User: I have a nanobody and its target, ferrous iron transport protein A from Vampirovibrio. Numbers run sequentially along each chain.
Target sequence: MQLLQADVGKTLFIRTIADPQAATAAIRLGISSGETVVLAAKVPGGPLVLQRGNVEIALGRDICKHIEVDAE
Starting nanobody: EVQLQESGGGLVQAGGSLRLSCAASGSISSDSSMGWYRQAPGKQREVVAVISGEGTPKYVDSVKGRFTISRDNAKNTVYLQMNSLKPEDTAVYYCNVYKDEGISIVEWGKGTLVTVSS

Predicted starting complex, target first:
Amino acid sequence: MQLLQADVGKTLFIRTIADPQAATAAIRLGISSGETVVLAAKVPGGPLVLQRGNVEIALGRDICKHIEVDAE
Amino acid sequence: EVQLQESGGGLVQAGGSLRLSCAASGSISSDSSMGWYRQAPGKQREVVAVISGEGTPKYVDSVKGRFTISRDNAKNTVYLQMNSLKPEDTAVYYCNVYKDEGISIVEWGKGTLVTVSS
């Protein structure tokens, strides 16, 4: 499913990041295909917040539209 | 690295009001948004309100009309005015800072407890 369609609180497995620039930026913060994250929040009209370990990462919706996940 | 400090929490009766403040230790860039989140015991942390660098506020439905977010860029401070408080508003309230576009690490405050008694 698209990341934008996932529910807050779900554990997500990242399948693909379809945009090369988005993929490169995400890897530097530990967000890549094969990683497991929690969708910690959806900011109204703003980014999605992913929790990866002890860090939370804000992803703008312009990036999220390129990301596909499997929900647990 | 920005450090955030919340204040203004406390005990209040249902129907009452509180004003939360969150001061940043350093400058917040104009492309950064600030927000308020809350976490009740045994629940996930949830977004309450956010305000863009330009000052555009947005709220979750459960607080619209009751809560008002504002920011004072000269003081690097975000505020949350909470009116018509309900027992279900009881939570630890956290402020944060992040960027709306691209990818950024979210910076969090340490939290301030708000308890609303019936």
How does the starting design sit?

Advisor: Mostly through CDR3. Binder Y98 lies against the target's V43, P47 and A58, while I103 fills a greasy patch formed by the target's A25, A26, L29, L59 and I63. Binder I105 touches target L29 and V55, and V106 covers target V49, E56, I57 and A58. The backbones of binder G102, S104 and V106 hydrogen-bond with the backbones of target G60, A58 and E56, respectively. From CDR2, V50 meets target V43, and K58 meets target P44 and G45. In the framework, Y37 and V47 rest on target A41 and P44, R45 forms a salt bridge with target E56, and W108 hydrogen-bonds to that same E56. The structures and the binding effects are all computed, not measured, and either could be wrong.

User: The first step is V50→N/K99→S, in CDR2 and CDR3. What happens?

Advisor: The double mutant is predicted to bind more weakly, so the parent sequence stays as it was. N50 still touches target V43, but K99's light contact with target P47 and A58 disappears. A polar asparagine probably suits a valine neighbor less well than V50 does, though the pair can't be split into separate effects.

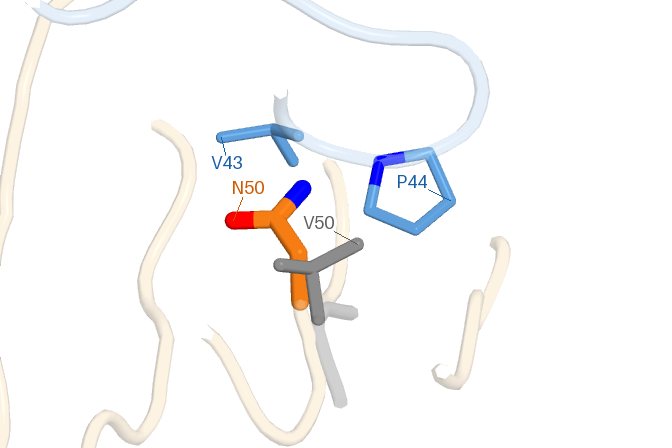
V50→N beside target V43 and P44, with the old side chain in gray, the new one in orange and the target's residues in blue. Each close-up shows one of several predicted models, with close polar atoms joined by dashes; the text counts only contacts that most of the models share.

User: Next, S104→F in CDR3, where the serine's backbone bonds to target A58. How does it do?

Advisor: It underperforms the parent sequence in silico and is not kept. The backbone bond to target A58 survives, and F104 also presses on A58. Binder D100 even gains a backbone bond with target R61, but Y98 loses its contact with A58. The likely problem is bulk: phenylalanine is far larger than serine and may crowd its neighbors.

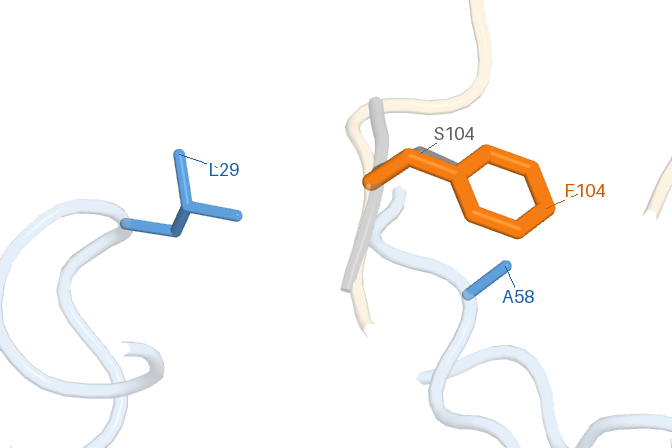
S104→F near target L29 and A58.

User: What about G102→M, also in CDR3?

Advisor: It comes out level with the parent sequence, which therefore stays unchanged. M102 keeps the backbone bond to target G60 and adds contacts with target Q21 and I63. Meanwhile, binder K58 loses target G45, and Y98 loses target V43. The new greasy contacts may simply be offset by those losses.

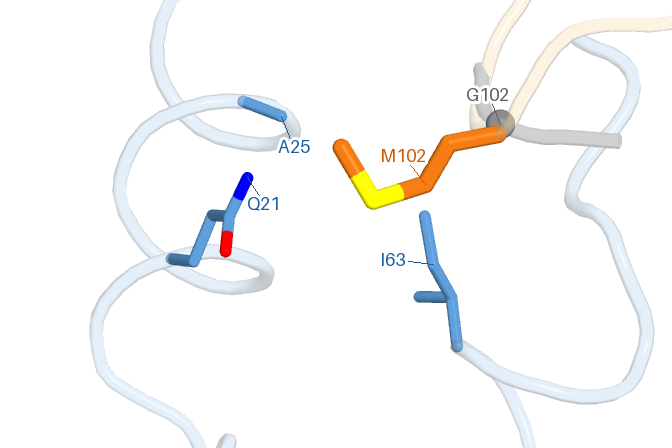
G102→M near target Q21, A25 and I63.

User: Then I103→A, at the CDR3 residue in the greasy patch?

Advisor: This one is predicted to bind more tightly, and A103 joins the parent sequence. That is surprising from the contacts alone: A103 only lightly touches the patch that I103 filled, Y98 lets go of target A58, and V106 lets go of target I57. Perhaps the smaller side chain relieves crowding, but the contacts don't show it directly.

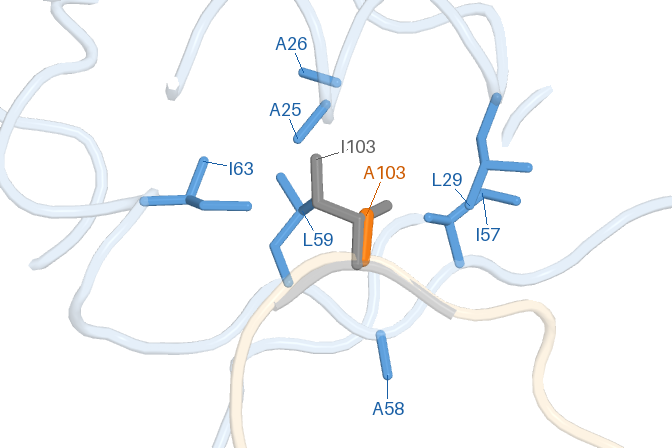
I103→A near target A25, A26, L29, I57, A58, L59 and I63.

User: With A103 in place, the next step is D100→S/S104→D, both in CDR3.

Advisor: It is predicted to bind far more weakly, so neither mutation is kept. The contacts hardly move: S100 lightly touches target P47, G60 and R61 as D100 did, D104 keeps the backbone bond to target A58, and V106 regains target I57. A charged side chain at 104, next to a greasy alanine, is a plausible cost, but the two changes came together.

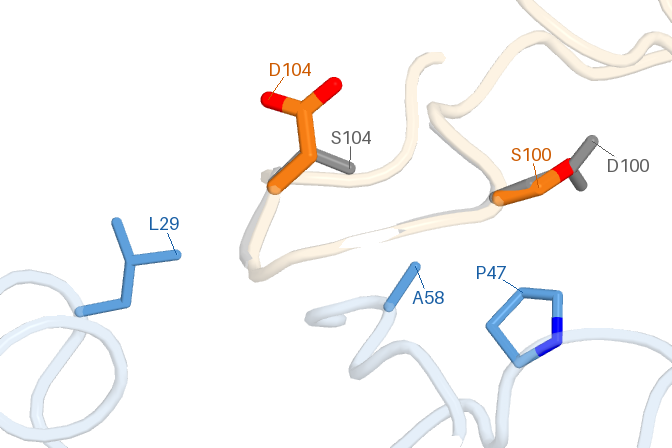
D100→S/S104→D near target L29, P47 and A58.

User: And K99→H/A103→L/I105→E, three CDR3 mutations at once?

Advisor: The triple mutant falls far behind the parent sequence in silico and is dropped. H99 repeats K99's light contact with target P47 and A58. L103 refills the patch, meeting target A26, L29, L59 and I63. E105 loses target L29, keeps V55 and adds I57. A negative charge among greasy side chains is a likely penalty, but no single mutation can be blamed.

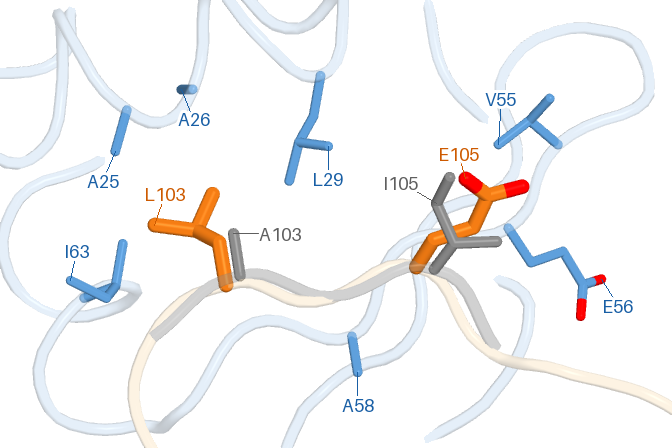
A103→L and I105→E near target A25, A26, L29, V55, E56, A58 and I63.

User: Now S104→I by itself?

Advisor: It is predicted to bind far more weakly, and S104 stays. The model doesn't place I104 reliably, so its contacts can't explain the drop. As with F104, the added bulk is a reasonable suspect, though size alone doesn't explain why isoleucine fares worse than the larger phenylalanine.

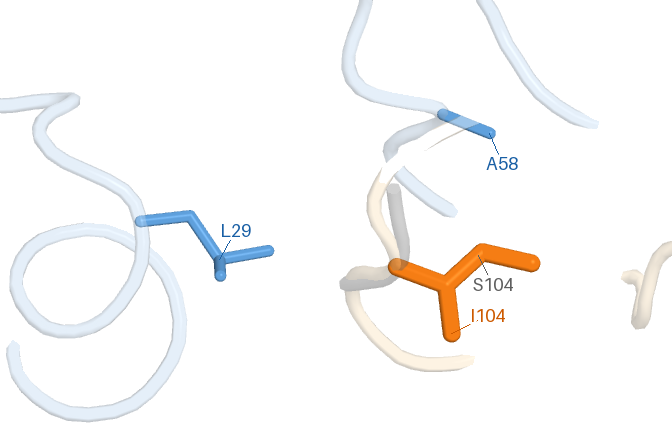
S104→I near target L29 and A58.

User: The next step is G53→S in CDR2 with D100→P/E101→Y in CDR3. How does it compare?

Advisor: It outperforms the parent sequence in silico, and all three mutations carry forward. Position 53 has no steady target contact before or after. P100 still grazes target P47 and G60. E101 sat close to target D62, also negative; Y101 lightly touches D62 and G60 instead. Removing that like-charge clash may help, but the three effects aren't separated. Elsewhere, A103 gains target A25 and V106 loses target V49.

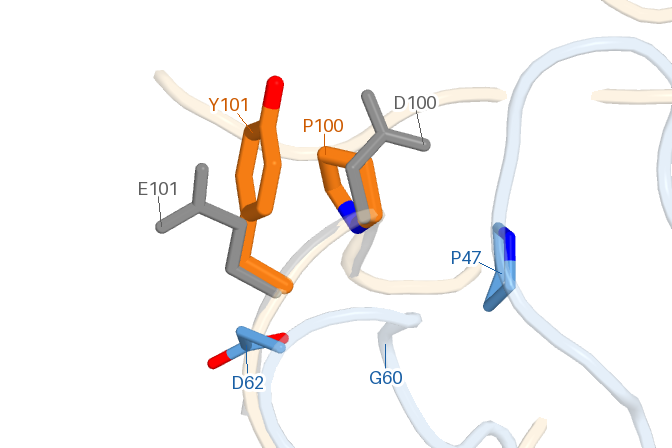
D100→P and E101→Y near target P47, G60 and D62.

User: From that parent sequence, what does Y98→K/S104→D/I105→L do?

Advisor: It is predicted to bind far more weakly, and nothing is kept. The nanobody lands in a different pose: the K98 side chain hydrogen-bonds to target S32 and to the backbone of target S33, D104 has no steady target contact, and L105 only grazes target I27. Swapping the aromatic Y98 for a charged lysine may help undo the original fit, but the three changes can't be untangled.

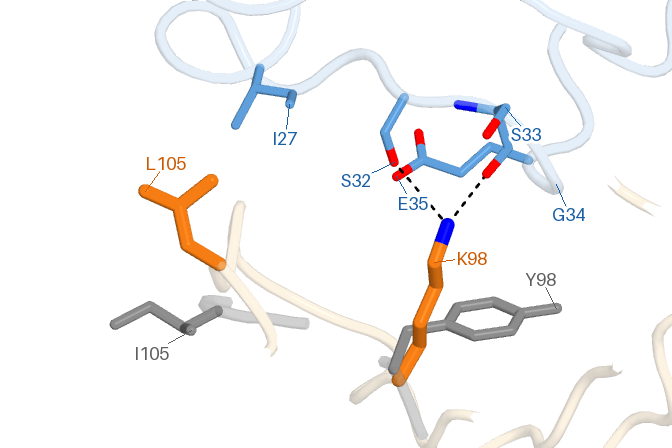
Y98→K and I105→L near target I27, S32, S33, G34 and E35, with the old binder laid onto the new pose.

User: And Y98→H alone?

Advisor: It underperforms the parent sequence in silico, so Y98 remains. H98 keeps target V43 and P47 and even adds A58, so the contact list doesn't account for the loss. Histidine is aromatic too, but smaller and more polar than tyrosine, which may suit this mostly greasy spot less well.

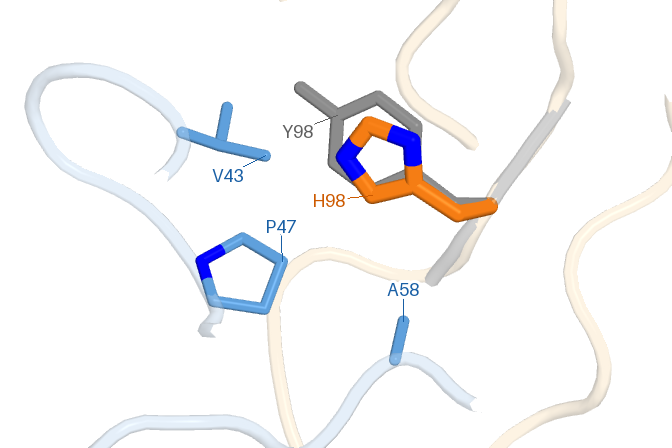
Y98→H near target V43, P47 and A58.

User: What about I105→V/V106→A, which trims two neighbors in CDR3?

Advisor: The pair is predicted to bind far more weakly, and the parent sequence is unchanged. V105 only lightly touches target L29, V55, E56 and I57. A106 keeps its backbone bond and its packing with target E56 but loses A58, and binder K58 loses target G45. Less greasy surface is the likely reason, with the two shares unknown.

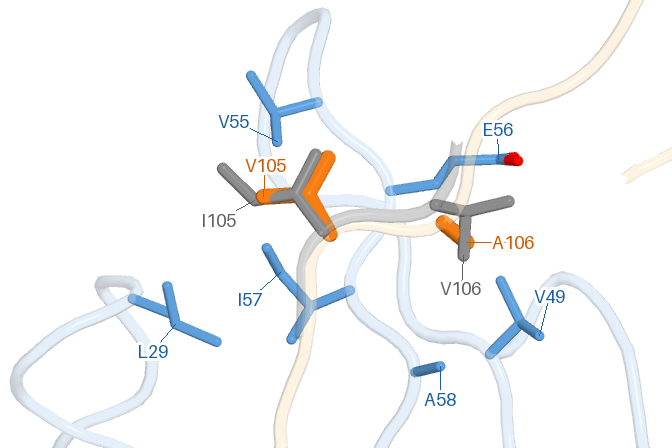
I105→V/V106→A near target L29, V49, V55, E56, I57 and A58.

User: Next, Y98→P/S104→M?

Advisor: It does far worse than the parent sequence in silico and is left out. Neither new side chain is placed reliably, so there are no trustworthy contacts to read. Losing tyrosine's aromatic ring and putting a bulkier residue at 104 could both hurt, but this step can't tell them apart.

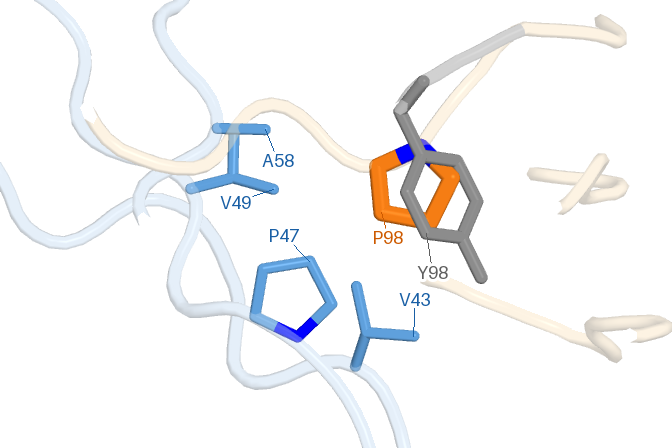
Y98→P near target V43, P47, V49 and A58, with the variant laid onto the earlier design's pose.

User: Then V50→I in CDR2 with Y98→T in CDR3?

Advisor: This is predicted to bind far more weakly, so both original residues stay. I50 keeps target V43 and adds P44, and T98 still meets target V43 and P47. However, binder V47 loses target P44, and K58 loses target G45. Threonine is much smaller than tyrosine and has no ring, a likely part of the cost, though V50→I may contribute.

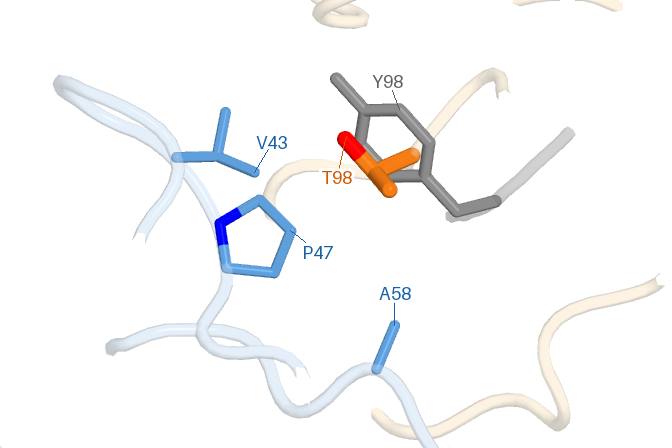
Y98→T near target V43, P47 and A58.

User: Next is K58→N in CDR2 with P100→R in CDR3.

Advisor: It is predicted to bind more tightly, and both mutations enter the parent sequence. N58 keeps target P44 but gives up G45. The R100 side chain hydrogen-bonds to the backbone of that same G45, where P100 had only grazed target P47 and G60. Y98 also picks up target A58. Arginine's long, polar side chain plausibly helps, but K58→N arrived with it.

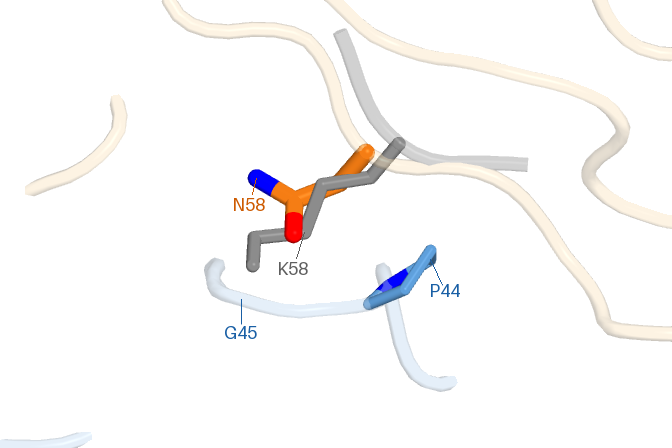
K58→N near target P44 and G45.

User: On that new parent sequence, how does N58→S/Y98→N fare?

Advisor: It is predicted to bind far more weakly, so N58 and Y98 stay. S58 still touches target P44, but N98 keeps only target A58, losing V43 and P47. Binder S33 now meets target V43, and binder Q44 bonds to target Q51, while V47 loses target P44. Replacing a large aromatic with a small polar residue probably matters, though N58→S can't be excluded.

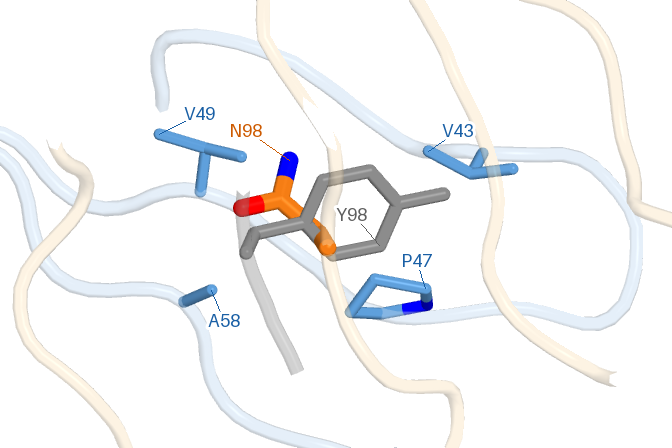
Y98→N near target V43, P47, V49 and A58.

User: And I105→Y, in CDR3?

Advisor: It underperforms the parent sequence in silico, and I105 is retained. Y105 touches more of the target, adding V55 and I57 to L29, but Y98 loses target A58. Tyrosine's extra size and polar hydroxyl may fit poorly here. More contacts do not guarantee a better prediction.

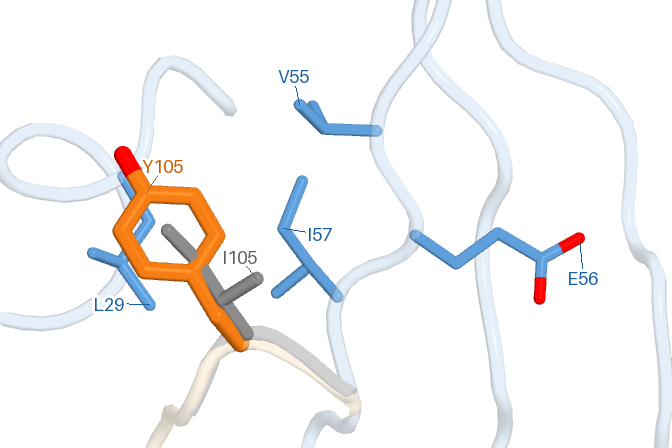
I105→Y near target L29, V55, E56 and I57.

User: So which design stands as the best overall?

Advisor: The parent sequence from that last comparison, carrying G53→S, K58→N, D100→R, E101→Y and I103→A relative to the start. It is predicted to bind far more tightly than the starting design.
Final design: EVQLQESGGGLVQAGGSLRLSCAASGSISSDSSMGWYRQAPGKQREVVAVISSEGTPNYVDSVKGRFTISRDNAKNTVYLQMNSLKPEDTAVYYCNVYKRYGASIVEWGKGTLVTVSS

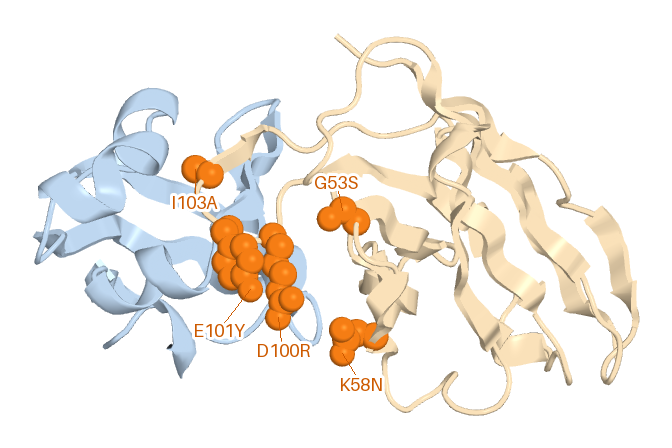
The whole final complex, with the target in pale blue, the binder in pale orange and the side chains that differ from the start as orange spheres.

User: What does this target want from a binder?

Advisor: The predictions favor a CDR3 that combines one large aromatic, small residues at tight spots and a greasy end. At 98, keep tyrosine against target V43, P47 and A58: all five replacements do worse, although only histidine was tested alone. At 104, keep the small, uncharged serine, whose backbone bonds to target A58. Phenylalanine and isoleucine each lose on their own, and aspartate and methionine appear only in losing combinations.

At 103, alanine beats isoleucine in a clean comparison, so filling the patch around target A25 and A26 isn't necessary. Leucine there loses too, but only alongside other changes. At 105, isoleucine against target L29 is favored: tyrosine loses alone, while glutamate, leucine and valine lose in company. Valine at 106, beside target E56, I57 and A58, also looks worth keeping, on the evidence of one paired step.

Around the rim, polar reach seems useful. Arginine at 100 can bond to the backbone of target G45, and asparagine at 58 still touches target P44, but they arrived together. At 101, avoiding a negative charge near target D62 is sensible, though unproven in isolation. Position 102 tolerates methionine without gaining from it. In CDR2, V50 against target V43 is the safer choice, since both replacements sit in losing pairs. Framework Y37, V47 and W108 also line the final interface, but no mutation tests them.

Above all, avoid bulk or charge at 104 and the loss of tyrosine at 98, and don't judge a mutation by how much it touches.